# A nanobody against a folate enzyme, side chain by side chain

How does a binder grip a surface that is both charged and greasy? This site, on 5-formyltetrahydrofolate cyclo-ligase from Priestia, set lysines and arginines on helices beside loops bearing prolines and phenylalanines. A partner had to cover the hydrocarbon without leaving charges stranded. Nothing here was tested at the bench: every structure and every effect on binding came from a model.

The target: MEEKKVKRNLMKKNLKELSLLERKEMNKEILSRVENTREWKEARTIGITLSLPFEVETRDIIEKAWGEGKRVAVPKCFPQTHKMEFYQLSSFTELETVQFGIEEPLITAEKISKEALDVIFVPGVIFAKNGYRVGFGGGYYDRYLQNYRGKKISIAFHIQIADFVPIEPHDIPVSKIITNQEVLICE

The starting nanobody: QVQLVESGGGLVQAGGSLRLSCAASESISSFDYMGWFRQAPGPEREFVATIDMVNGRIYYRNSVKGRFTISRDNAKNTVYLQMNNMKPEDTAVYYCAALNAFGLNPEGWKVYWGQGTQVTVSS

The two are predicted to dock like this:
């Protein structure tokens, strides 16, 4: 409740203190490790966010996916229904600008079903080695993942890894966490 | 309390230029995004240009690409909007905004607004 909010804010502060050069190097290391996973090599269609400023950079991963002929789907949130859907993205020019220049998929973009997503890159703020996370607080991914049968992987900077995160009954863990220092296999 | 103060608005002939400034009461590097919005008679407030304050990535509304340039000076805690080749449709109140992003849903993000500065482009 309040504890999760405090932990999110502290982690965000720590992430913003990383220099631009540190971020660049760490993002390069993460991309390299992502490319070498079996889940990546076998995936034809991936689900991935357009990262926030303090997060691991996903745009380089998206460009790599396109260069390898993979389909890329990005989420759009619908606050009125508390739902999230994935939409195909074939180019960064297919995005609409919403509040503050943040980009989301066009409403006319092709919706991609859960069953079509081979791998989902699940975002979060803090990750435990057992695959659970402190998310952004909306529950969108835990709701979406309830009936998802594909692969669930997170990407994170190494400083986002914690020994423990609180677990709620409906939380859905990931099977791998890829950091700039290692690939964590989650039980 | 965060305060944002815009300056540099005014009257300009079509094809002319103006430079807007937004001075912040605290370090601008503390925000996730900063940028400019505008509100013309009739339409809702619309995005003009934004800087990702962490990565330096810049976003423009398509109708201003190539004509407007957003920049920042961290030492002066100021963000600028250079507006060139202005058109009558650029007439609006221009608002500086600063934003800290939280979560996947932008509606929940904390936004700080300036009071706005009038820009009028005469034909």

Numbering runs sequentially along each chain, not by an antibody scheme. Each mutant was compared with its parent, the best design up to that point.

## Across the three CDRs

We begin with D32N+N100I+E107R, in CDR1 and CDR3, which was predicted to disfavor binding strongly. No reliable complex emerged. Binder D32 had formed salt bridges with target K12 and K16, whereas binder N100 and E107 only grazed the surface. Removing acids and adding arginine near a basic patch was a plausible cause, though no mutation was isolated.

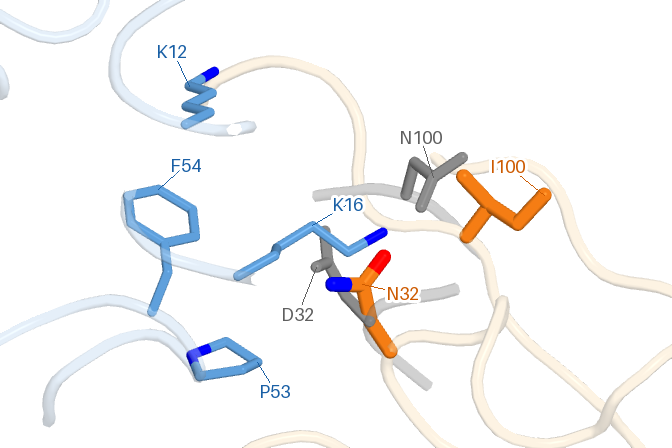
D32N and N100I near target K12, K16, P53 and F54, with old side chains gray, new ones orange and target residues blue. In every panel, a dashed line is a polar contact in that particular model; the text follows the consensus of the predictions, so the two can differ.

The computed effect of F102Y+G108F, both in CDR3, was an improvement. The tyrosine rested against target K12, which the phenylalanine had only brushed. Position 108, previously without a lasting contact, now laid a ring on target G137 and G138. Glycines leave the backbone exposed, which may suit a flat ring, although the credit belonged to the pair. This became the parent.

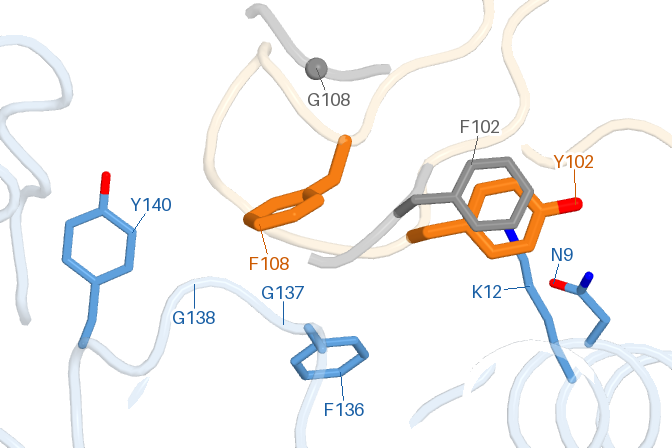
F102Y and G108F with target K12, G137 and G138.

For R57K, in CDR2, predicted affinity declined. The arginine had sat near the like charge of target R59, and the lysine found no stable partner. Binder N55 also lost its hydrogen bond to the backbone of target P53, so perhaps arginine had helped position the loop.

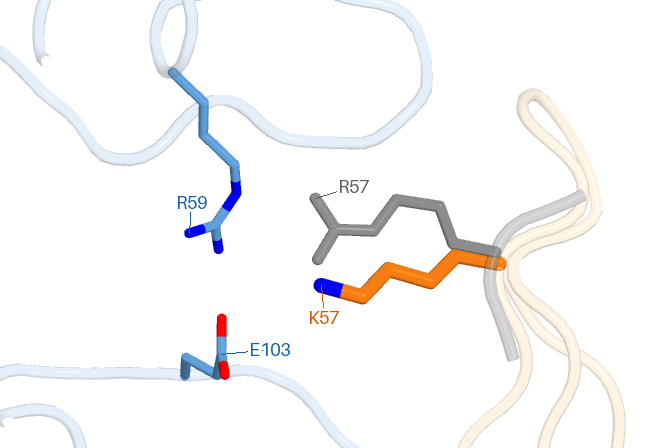
R57K with target R59 and E103.

The Y33H+Y102Q mutant probably bound far worse, by prediction, and could not be placed with confidence. In CDR1, Y33 had lain against target P53, F100 and I102, while binder Y102 leaned on target K12. Smaller, more polar side chains may have covered these surfaces poorly.

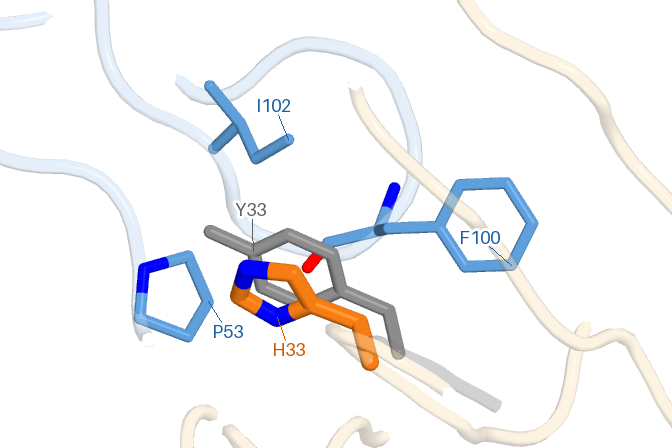
Y33H with target P53, F100 and I102.

## The tips of CDR2 and CDR3

N55S+L104F disfavored binding in the model. Serine gave up the hydrogen bond to target P53 and scarcely reached target L20. In CDR3, phenylalanine kept leucine's contact with target L52 and added P75 and C77, but the wider contact did not make a better mutant.

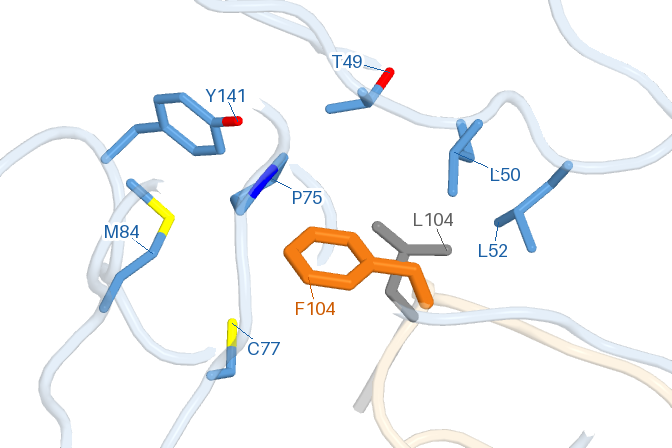
L104F with target L52, P75 and C77.

Judged against the parent, the predicted effect of Y59F+L104T was neutral. Either ring at CDR2 position 59 lay on target G101, suggesting that the hydroxyl mattered little. At binder position 104, threonine traded target L52 for I102. The parent stayed.

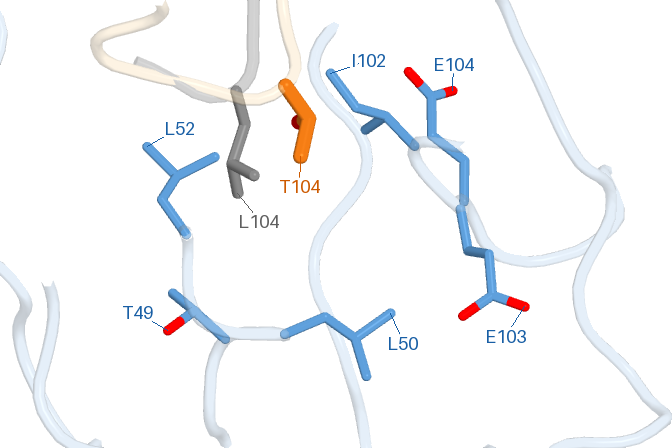
L104T with target L52 and I102.

With A101W, in CDR3, computed affinity fell steeply. Alanine had hydrogen-bonded to target K12 through its backbone; tryptophan left no credible binding pose. Presumably the indole was too large for a place where the main chain came so close.

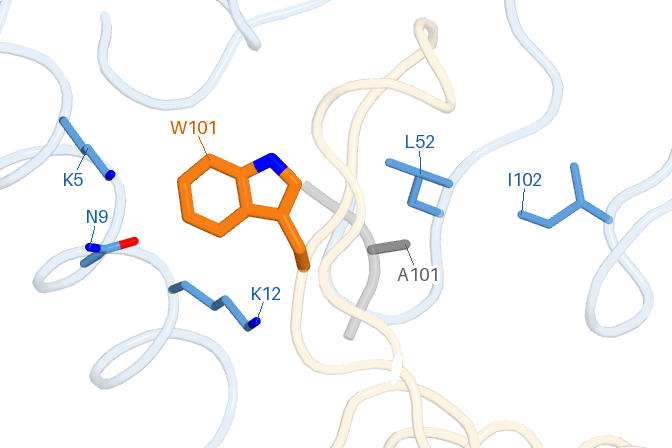
A101W with target K12, L52 and I102.

The D52V+Y102N+N105D mutant was expected to bind about as well as the parent. In CDR2, valine touched target P53 as aspartate had. In CDR3, N102 replaced packing on target K12 with a hydrogen bond, and D105 preserved asparagine's contacts with target P79 and Y140. Similar partners may explain the similar result, and nothing was carried forward.

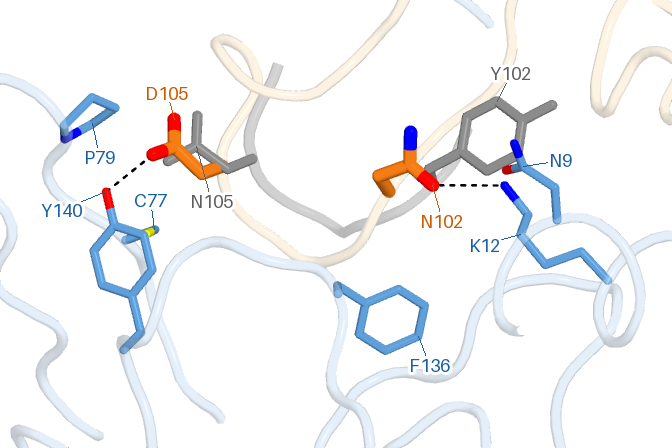
N105D and Y102N with target K12, P79 and Y140.

N55L, within CDR2, favored binding in the prediction. Leucine exchanged the hydrogen bond to target P53 for packing against that proline, while binder D32 and V54 picked up target F54. An exposed hydrogen bond competes with water, so covering the proline with hydrocarbon may have been the better bargain. This mutant became the parent.

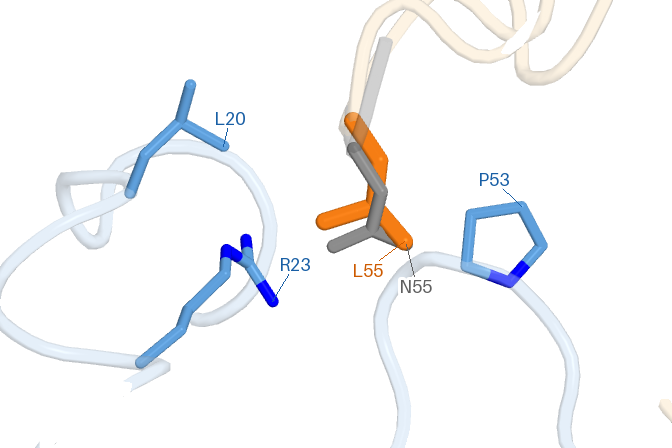
N55L with target L20, R23 and P53.

The modelled effect of A101V+V111S, in CDR3, was neutral. V101 retained the backbone bond to target K12 and reached target L52, but S111 let go of target F100, and binder Y102 lost its contacts. Gains and losses may have cancelled; the parent was retained.

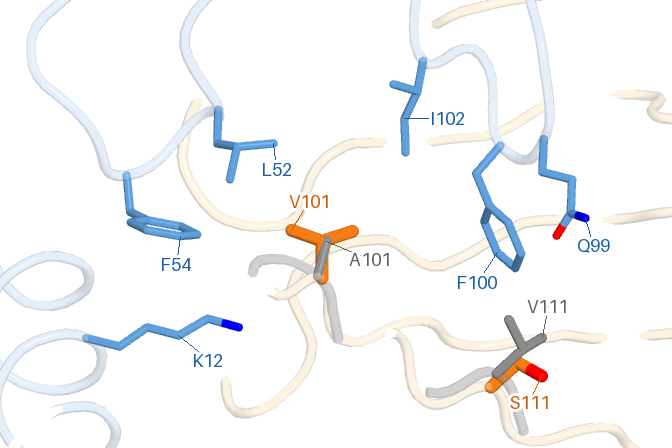
A101V and V111S with target K12, L52 and F100.

## Around the target's P53 loop and Y140 helix

For Y33R+L55W+Y59F, predicted affinity dropped below the parent's. Binder R33 hydrogen-bonded to the backbone of target F100 but no longer covered P53. W55 spread from target P53 onto L20, R23 and K24, and F59 stayed on target G101. Since Y59F had been tolerated earlier, suspicion fell on the added charge or the added bulk.

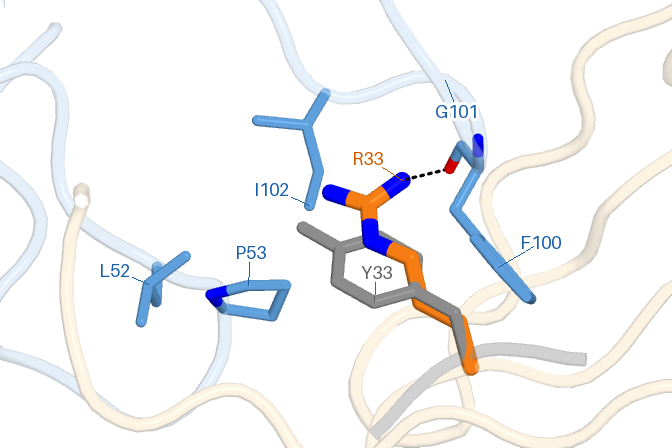
Y33R with target P53, F100 and I102.

The S29K+A101V+N105G mutant probably bound better, according to the model. In CDR1, position 29 kept its backbone bond to target K16, and V101 again added target L52. Glycine largely withdrew from target Y140, while neighboring binder L104 settled against target F136, Y140 and Y141. Extra flexibility may have helped CDR3 seat itself, but the mutations could not be separated. All were carried forward.

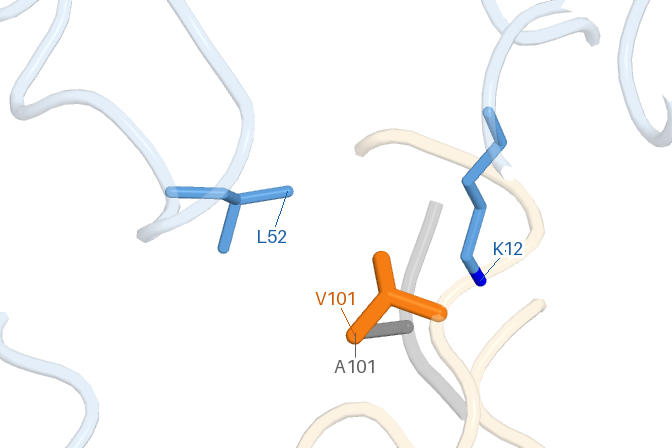
A101V with target K12 and L52.

L104T had a neutral influence on predicted binding. From that aromatic cluster, threonine kept only target Y140. The lost packing cost surprisingly little, which the contacts did not explain. Leucine stayed.

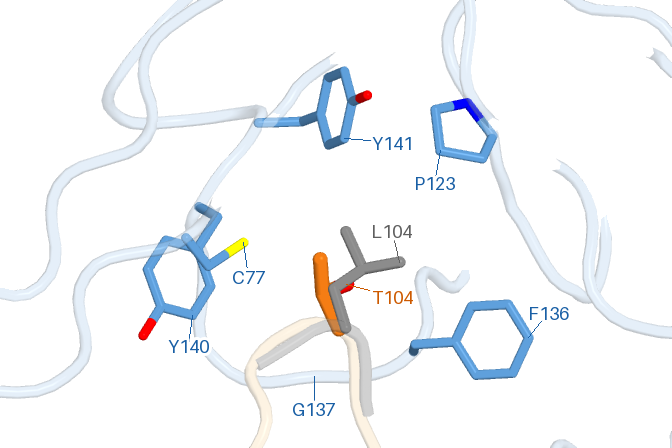
L104T with target F136, Y140 and Y141.

The effect of L55F+A97S+Y102W was a reduction in computed binding. F55 extended beyond target P53 to L20 and R23. In CDR3, S97 still touched target F100, and W102 pressed on target R8, N9 and K12, where tyrosine by now made little contact. Meanwhile binder R57 lost a salt bridge to target E57. The larger rings may have displaced their neighbors.

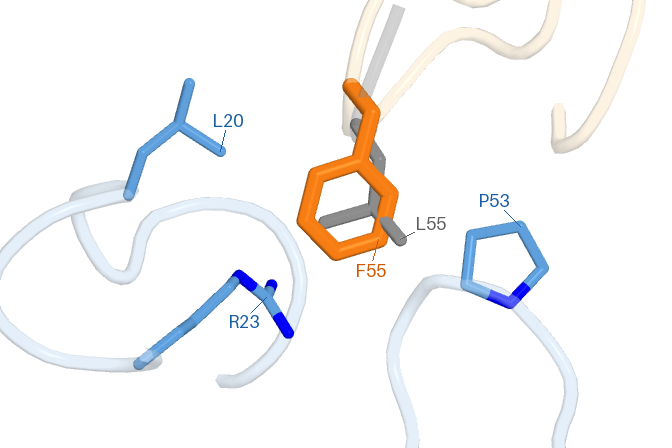
L55F with target L20, R23 and P53.

With T50G+L104I, predicted affinity hardly departed from the parent's. In CDR2, glycine surrendered threonine's packing and hydrogen bond at target F100, while isoleucine held target F136 and Y141 but not Y140. Other binder residues surrounding F100 perhaps cushioned the loss. The parent remained.

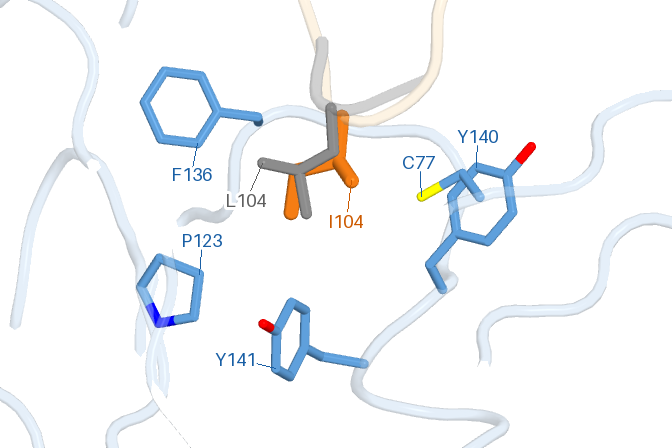
L104I with target F136, Y140 and Y141.

## The CDR3 turn and the CDR1 edge

The F31W+L104F+G105H mutant was predicted to bind worse. In CDR1, position 31 kept its backbone bond to target K16. F104 left target F136 and reached P75, C77 and M84, while H105 met target C77, P79 and Y140. Binder P106 and W109 lost contacts with target P79 and V98, respectively, suggesting that the bulkier turn sat differently.

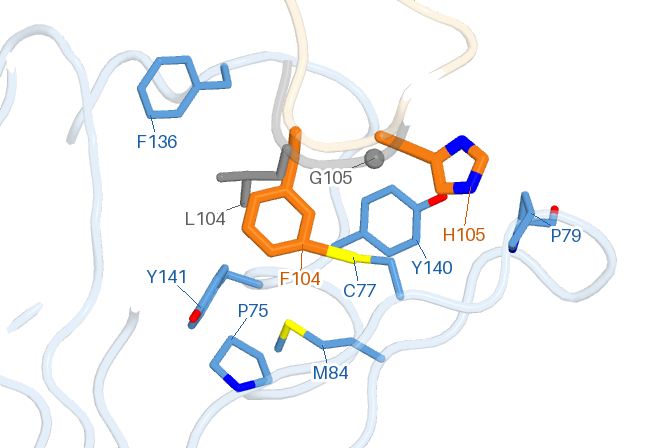
L104F and G105H with target C77, P79, F136 and Y140.

D32Q, within CDR1, strongly disfavored binding in the model. Glutamine still touched target F54, but the salt bridges to target K12 and K16 vanished, along with the backbone bonds from binder K29 and F31 to K16. This lone mutation suggested that the carboxylate anchored the loop, consistent with the earlier collapse involving D32N.

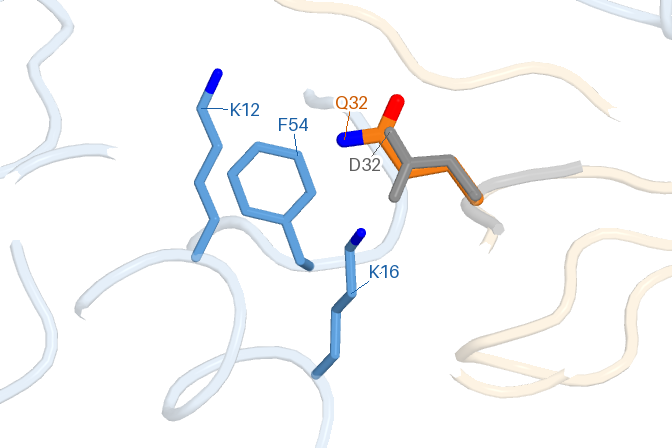
D32Q with target K12, K16 and F54.

## The whole interface

The best design overall carried S29K+N55L+A101V+F102Y+N105G+G108F. It was predicted to bind far better than the start, with a confidently modelled interface.

Its sequence: QVQLVESGGGLVQAGGSLRLSCAASESIKSFDYMGWFRQAPGPEREFVATIDMVLGRIYYRNSVKGRFTISRDNAKNTVYLQMNNMKPEDTAVYYCAALNVYGLGPEFWKVYWGQGTQVTVSS

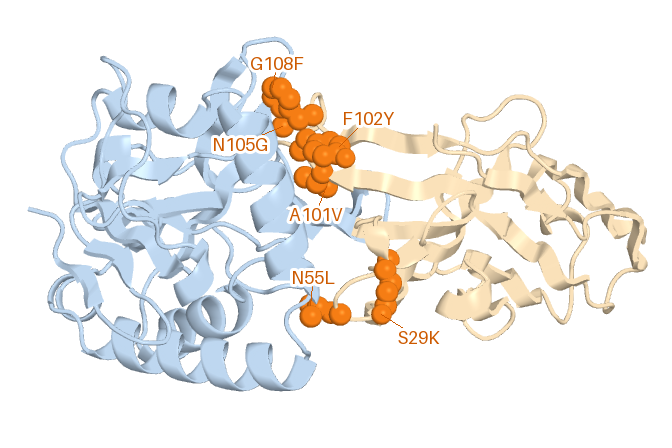
The final complex, with the target pale blue, the binder pale orange and side chains that differ from the start as orange spheres.

So what did this target want? Above all, the predictions favored aspartate at binder position 32, facing target K12 and K16, with the CDR1 backbone close enough to hydrogen-bond. They preferred arginine to lysine at binder position 57, near target E57.

On the greasy surface, they favored leucine at binder position 55 against target P53, and keeping Y33 over target P53, F100 and I102. In CDR3, they favored alanine or valine at 101 and a modest side chain at 104, where leucine, isoleucine and threonine all served. Binder F108, over target G138, and G105 belonged to improved mutants, though neither was tried alone.

The clearest things to avoid were a neutral amide at 32 and tryptophan at 101. Mutants with aromatic rings at 55 or 104 also fared worse in the predictions, always alongside other mutations. Touching more of this target was no guarantee of better predicted binding.